Nanobody designs against a DUF1499 protein

The target was a DUF1499 domain-containing protein from Anaeromicrobium.

Target sequence: MKTGWIGLGAITVYTYSKNNSIPNNLGVHEGRLAKLPYARKGVSTQTNNFEKQIEPMKFKGSLEKSKERIKKIINRYSNSKIIKEEKNYLHVVFESSKMKFKDDVEFYFNEEKKIIDCRSVARVGYYDFKVNRKRYAKIREEYR

Starting nanobody, numbered sequentially along the chain: EVQLVESGGGLVQAGGSLRLSCVASGIPLELVPMAWYRQPPGNERDWVATIWKDELEYADSVKGRFTVSRDNAKNTLYLQMNSLEPEDTATYYCWDELFEIWGQGTLVTVSS

Here is the predicted structure of the unmutated complex.
Amino acid sequence: MKTGWIGLGAITVYTYSKNNSIPNNLGVHEGRLAKLPYARKGVSTQTNNFEKQIEPMKFKGSLEKSKERIKKIINRYSNSKIIKEEKNYLHVVFESSKMKFKDDVEFYFNEEKKIIDCRSVARVGYYDFKVNRKRYAKIREEYR
Amino acid sequence: EVQLVESGGGLVQAGGSLRLSCVASGIPLELVPMAWYRQPPGNERDWVATIWKDELEYADSVKGRFTVSRDNAKNTLYLQMNSLEPEDTATYYCWDELFEIWGQGTLVTVSS
Repeated sequence: MKTGWIGLGAITVYTYSKNNSIPNNLGVHEGRLAKLPYARKGVSTQTNNFEKQIEPMKFKGSLEKSKERIKKIINRYSNSKIIKEEKNYLHVVFESSKMKFKDDVEFYFNEEKKIIDCRSVARVGYYDFKVNRKRYAKIREEYR
Repeated sequence: EVQLVESGGGLVQAGGSLRLSCVASGIPLELVPMAWYRQPPGNERDWVATIWKDELEYADSVKGRFTVSRDNAKNTLYLQMNSLEPEDTATYYCWDELFEIWGQGTLVTVSS
């Protein structure tokens, strides 16, 4: 009996909905970005999981100058949109060209440590686990 | 209503083999990415392997020893574990990546 089973159509609608919903755990809470999900779909400067770990960037001058430098780099990406900006925080969405899958990229400008923490996570996991790492590496290279 | 039930765990000597099963109900498992995770005693859950369509990926620590397969007719995911080592001791979980649903787990203990 297949009553109550989820079919391909419902899976497609769910995937579309998830991809178009902003996760509720974004932001900075007590100096920390959210933990990475168990899925292999993201990277973070604040994780203890070495496989998913990336290196933070250092300030170049003030927090404000460092944030403006990041924003200039982001604005060169035609597939990006800055969704939210606060004094010490940026939320950027990157979108793939083919399937329109979205990645949430967060930058936390930590004044105490003079570093830029980052969390970069796909909303729908299995398509983008390598893309998040590669994109961060390019941003970090450009930031130097 | 999606449910995942793992089985096949147990006690095995180092060098031995086990096959784990994960029976899914409520969703055809070929329609979603599926994964195996394991939680060693006192540790967090670690990724073991992923299957999506015909693509397979394995953690470096299990490559060449573990094999994932799927039987769509039985809606069952398998993990064949060979050349087991004491470091493989863990509770093994089946995981549906789309809906983020875990099974209850099955314990594997590898004795030296």

All structures here were modelled, and every effect on binding is a prediction drawn from them, not a measurement.

With I27M engineered into the starting nanobody, the target was predicted to find it an unchanged partner. Ile27, in the binder's CDR1, had rested against Ile11 in a target helix, and methionine did the same. One greasy side chain apparently stood in for another, and the starting design was retained.

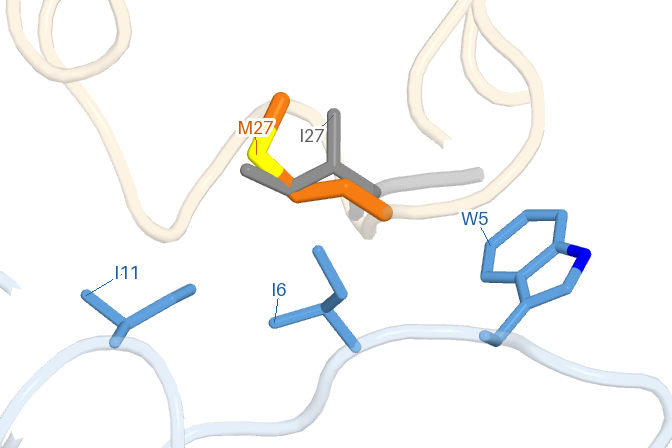
I27M near target Trp5, Ile6 and Ile11, with the old side chain in gray, the new one in orange and the target's residues in blue. Only one of the repeated predictions is pictured each time, with dashes for its possible hydrogen bonds; the description keeps to bonds found in a majority of the models.

The E97T variant, set against the starting design, was a stronger predicted binder. Glu97 in CDR3 had lain against the target's Ala39 and Tyr126 and hydrogen-bonded to the Tyr126 backbone, whereas threonine kept only the packing against Tyr126. Elsewhere, binder Leu31 reached target Gly7 and binder Trp95 reached target Tyr38. The binder also gave up Ile27's contact with Ile11, Leu98's backbone hydrogen bond to Lys18 and Glu100's salt bridge to Lys41. A small, uncharged residue may have been cheaper to bury than a carboxylate, outweighing those losses. E97T was carried forward.

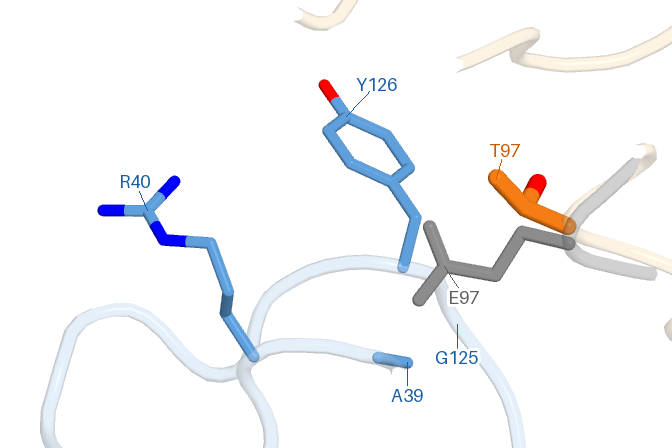
E97T with target Ala39, Arg40, Gly125 and Tyr126.

Carrying T97Y, the modelled complex appeared less stable than with the best design so far. Tyrosine left the target's Tyr126 for Ala39 and Gly125. New contacts formed from binder Val32, Glu57 and Leu98 to target Ile11, Phe129 and Thr15, respectively, but those that had arrived with threonine, Leu31 with Gly7 and Trp95 with Tyr38, disappeared. The large ring probably shifted how the binder sat, and Thr97 stayed.

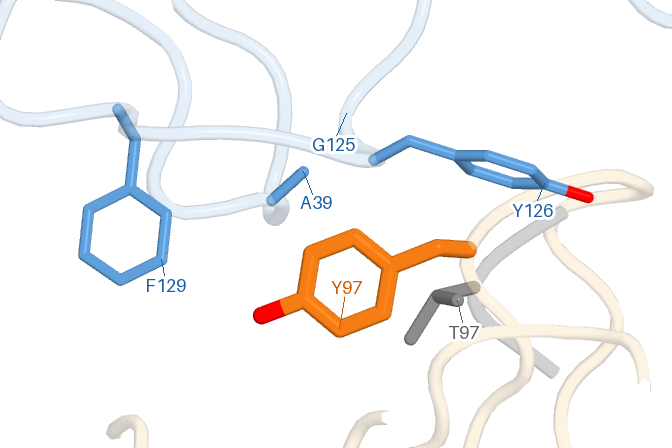
T97Y with target Ala39, Gly125, Tyr126 and Phe129.

I27F in the binder was likely to give poorer binding than the best design so far. In that design Ile27 leaned on the target's Ile6, but phenylalanine only grazed Trp5 and Ile6, and the binder's nearby Leu31 came away from target Gly7. A rigid aromatic ring seemed to fit this part of CDR1 less well than an aliphatic chain, and the substitution was dropped.

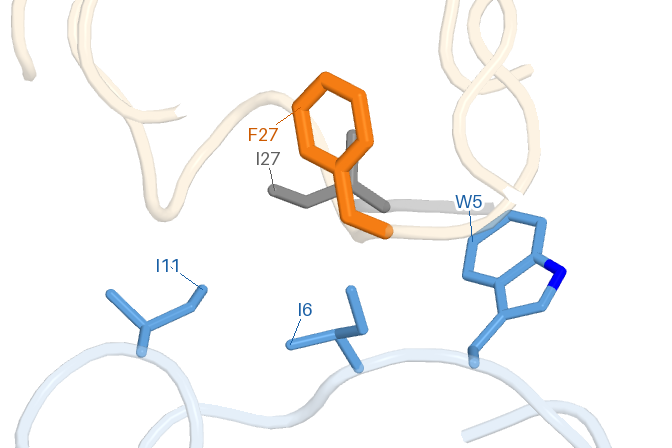
I27F beside target Trp5, Ile6 and Ile11.

The P28S variant's predicted grip on the target was no tighter or looser than before. Pro28 in CDR1 had sat against Trp5, in a loop near the target's N-terminus. Serine made little contact with that ring, while binder Ile27 regained target Ile11. Either the two changes offset each other or the proline contact was worth little. The substitution was not kept.

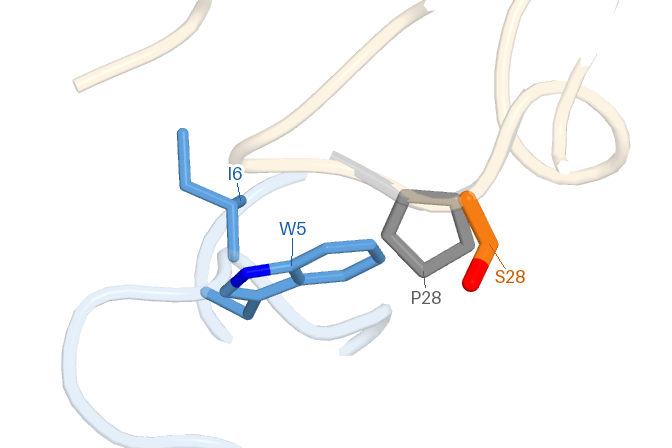
P28S beside target Trp5 and Ile6.

With F99K introduced, the target was expected to find the nanobody a far looser partner. Phe99 in CDR3 had nestled against the target's Ile6 and Tyr14, and lysine hardly reached either. The binder's Trp52 also lost its contact with target Tyr126. Putting a flexible, charged chain in place of an aromatic ring presumably left a hydrophobic patch poorly covered, so Phe99 remained.

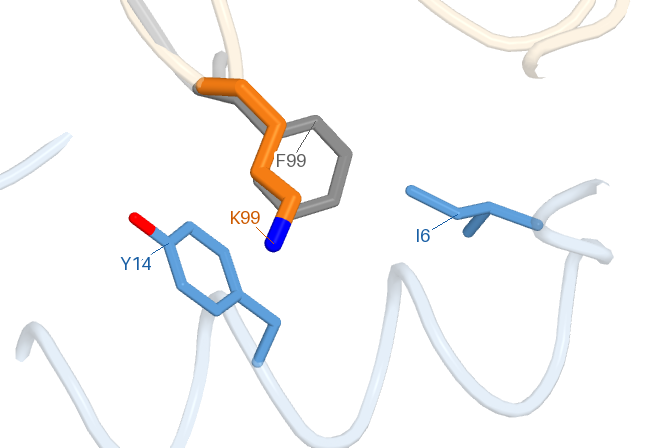
F99K with target Ile6 and Tyr14.

Compared with the best design so far, the G26F variant was an equivalent binder in the predictions. Gly26 in CDR1 made a main-chain hydrogen bond to the backbone of target Ile6. Phenylalanine preserved it and laid its ring against the target's Gly4 and Trp5. The added contact brought no evident benefit, suggesting that the backbone did the useful work here, and glycine was retained.

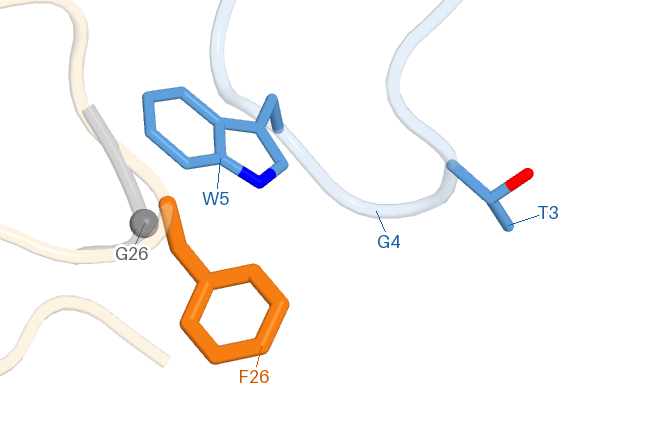
G26F alongside target Thr3, Gly4 and Trp5.

With L98V, the complex was computed to be more stable than with the best design so far. Leu98 in CDR3 had touched both Ile11 and Tyr14 on the target helix. The shorter valine touched only Tyr14, and the binder's Val32 in CDR1 took up contact with Ile11. Trimming the side chain may have let the two binder loops settle more comfortably against the helix while keeping the surface hydrophobic. L98V was carried forward together with E97T.

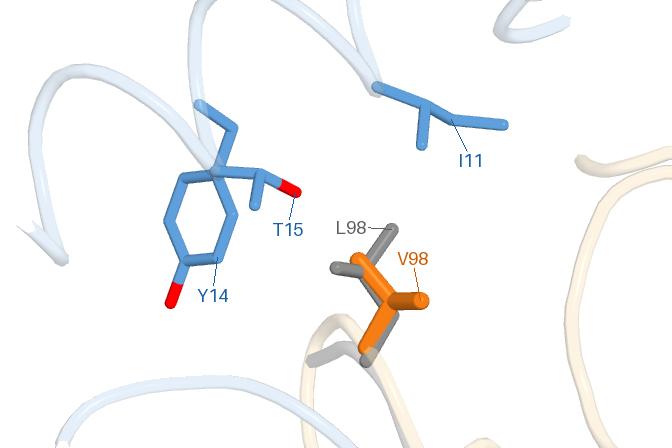
L98V with target Ile11, Tyr14 and Thr15.

P28Q left the binder likely on par with the best design so far. Glutamine lay against the target's Trp5 as proline had, and binder Ile27 picked up a contact with target Ile6. As with serine, a polar residue was tolerated, perhaps because this position remained partly exposed to solvent. It was not adopted.

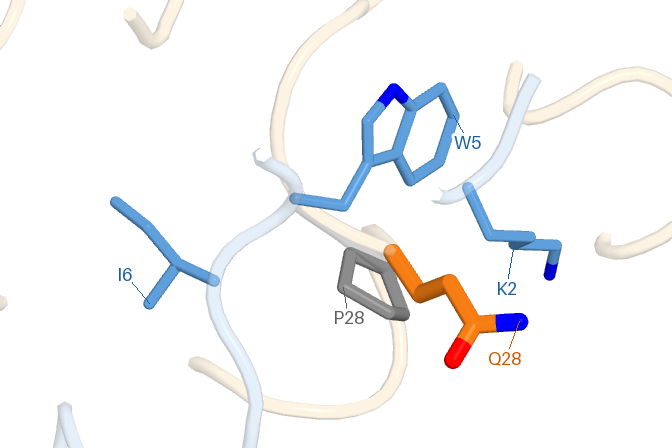
P28Q near target Lys2, Trp5 and Ile6.

The modelled hold of the P33A variant on the target was about the same as before. Pro33 in CDR1 and the alanine that replaced it both met the ring of target Tyr126. Contact with target Ile11 passed from the binder's Val32 to its Val98. A small nonpolar side chain seemed sufficient here even without proline's ring, but with no gain, Pro33 stayed.

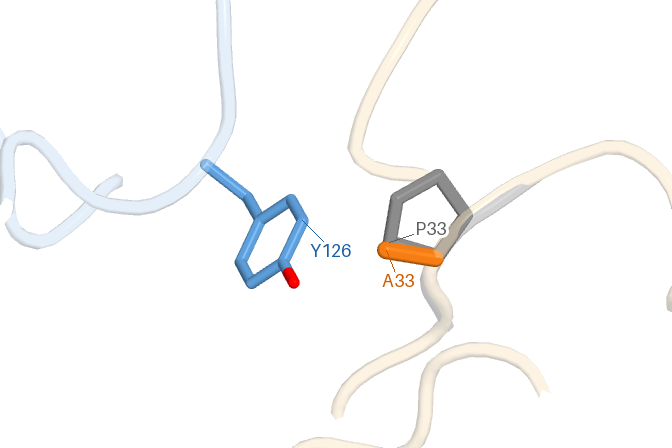
P33A next to target Tyr126.

When G26K was built into the binder, the target was predicted to hold it just as firmly. Lysine kept glycine's hydrogen bond to the backbone of target Ile6 and added no other contact. Together with the phenylalanine result, this suggested that the main-chain interaction was largely indifferent to the side chain attached. The best design so far was unchanged.

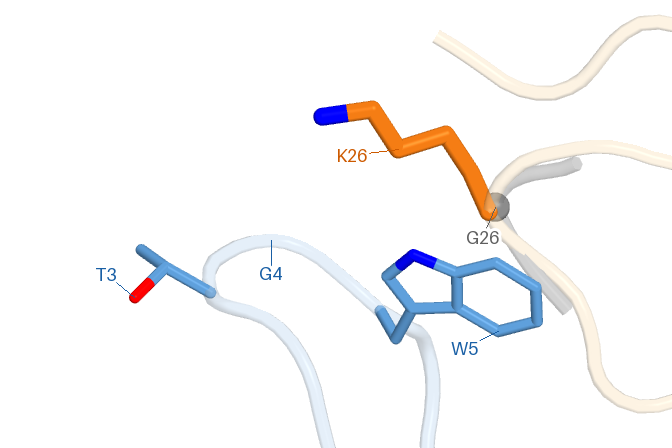
G26K alongside target Thr3, Gly4 and Trp5.

The P28M variant, set against the best design so far, was predicted to bind equally well. Methionine took over proline's contact with the target's Trp5, and nothing else changed. A longer hydrophobic chain evidently offered no more than the polar replacements had, and it was set aside.

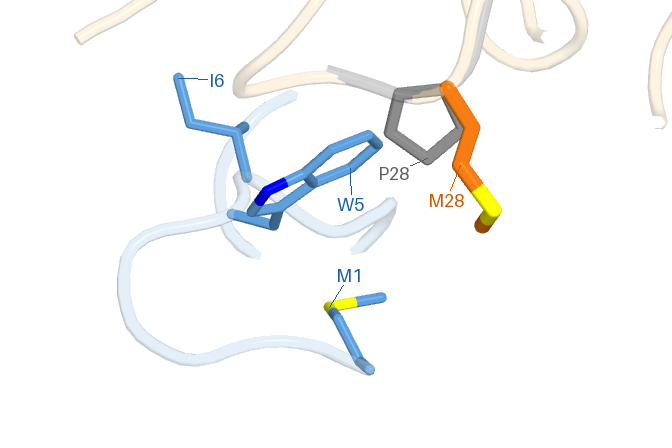
P28M near target Met1, Trp5 and Ile6.

Carrying I27L, the modelled complex appeared as stable as with the best design so far. In that design the binder's Ile27 only skimmed target Trp5, Ile6 and Ile11, whereas leucine made firmer contact with Ile6. This did not translate into an advantage, so isoleucine was kept. Isoleucine, methionine and leucine looked interchangeable here, in contrast to phenylalanine.

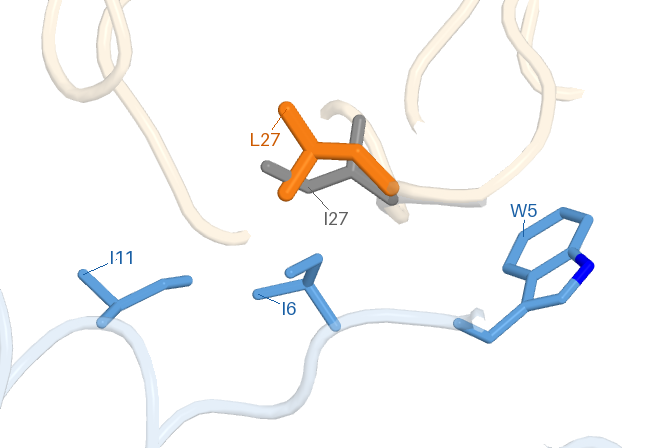
I27L beside target Trp5, Ile6 and Ile11.

P33S was likely to make a much poorer binder than the best design so far. Serine still touched the target's Tyr126, as proline had, so the contacts did not explain the drop. Since alanine had been tolerated, loss of the proline ring was unlikely to be the whole cause. The hydroxyl may have been costly to bury beside the tyrosine without a hydrogen-bond partner. The substitution was discarded.

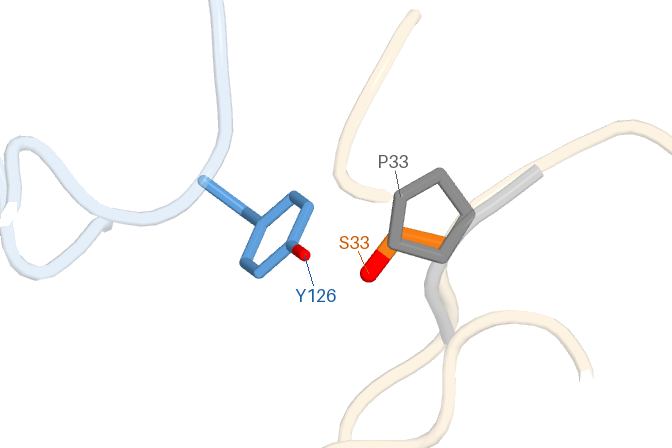
P33S next to target Tyr126.

The V32Y variant's predicted grip on the target was much looser than before. Tyrosine kept valine's contact with target Ile11. Binder Ile27 and Val98 also gained contacts with the target's Ile6 and Ile11, respectively, and binder Glu100 recovered its salt bridge to target Lys41. These gains gave no hint of the penalty. One possibility is that the bulky ring strained CDR1 or crowded its approach to the helix. Val32 was retained.

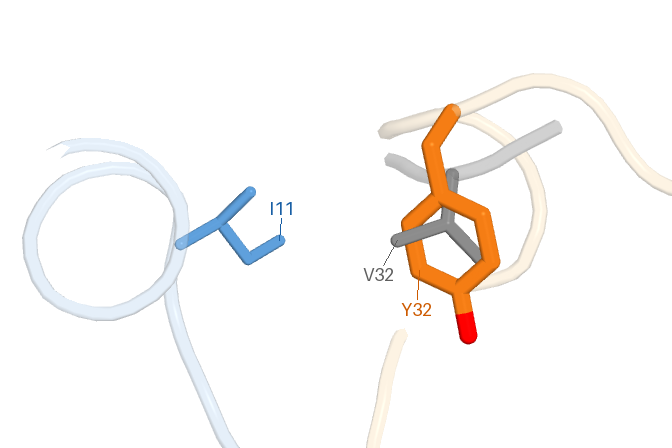
V32Y next to target Ile11.

With P28Y in the nanobody, the target was expected to find it neither a tighter nor a looser partner. Tyrosine rested on the target's Trp5 in place of proline and added a hydrogen bond to the backbone of target Lys2. A bond so near the end of the chain, probably exposed to water, may have been worth little, and the substitution was not carried forward.

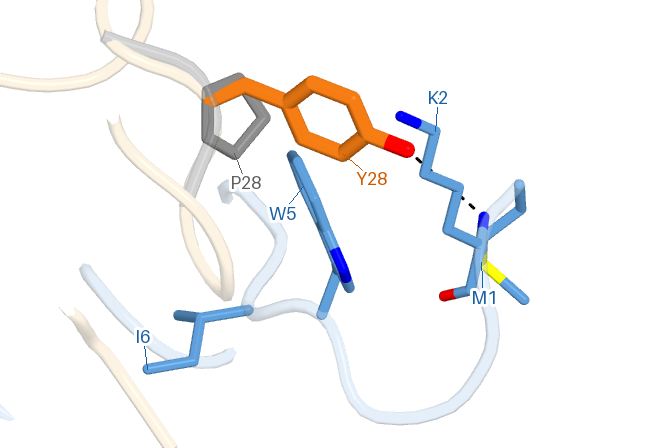
P28Y near target Met1, Lys2, Trp5 and Ile6.

The best design overall combined E97T and L98V. It was predicted to bind far better than the starting nanobody, and its interface was modelled with confidence.

Final sequence: EVQLVESGGGLVQAGGSLRLSCVASGIPLELVPMAWYRQPPGNERDWVATIWKDELEYADSVKGRFTVSRDNAKNTLYLQMNSLEPEDTATYYCWDTVFEIWGQGTLVTVSS

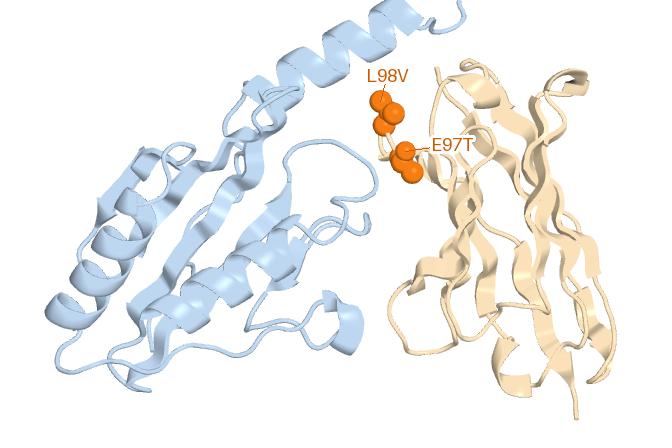
The whole final complex, with the target in pale blue, the binder in pale orange and the side chains changed by E97T and L98V as orange spheres.

The predictions favored a binder that covered the target's Ile6, Ile11 and Tyr14 with well-fitted hydrophobic side chains. That meant the aromatic Phe99, a compact valine at 98, and Leu31 and Val32 from CDR1. Around target Tyr126, they favored small residues: threonine at binder position 97 and the nonpolar proline or alanine at 33, with Thr50 and Trp52 also against the ring. The binder's Tyr37, Arg45, Trp95 and Trp102 gathered around target Tyr38, while its Glu57 and Glu100 formed salt bridges with target Arg40 and Lys18. These supporting residues, like Leu31, were never varied, so their individual worth was untested.

Near the target's N-terminus, the predictions were permissive. Binder position 26 kept its backbone hydrogen bond with each residue tried, position 28 accepted small, polar, aliphatic and aromatic side chains, and position 27 suited any of the aliphatic ones tested. They argued against lysine at 99, serine at 33 and aromatic rings at 27, 32 and 97. Extra contacts alone were a poor guide, and both predicted gains came from making a CDR3 side chain smaller.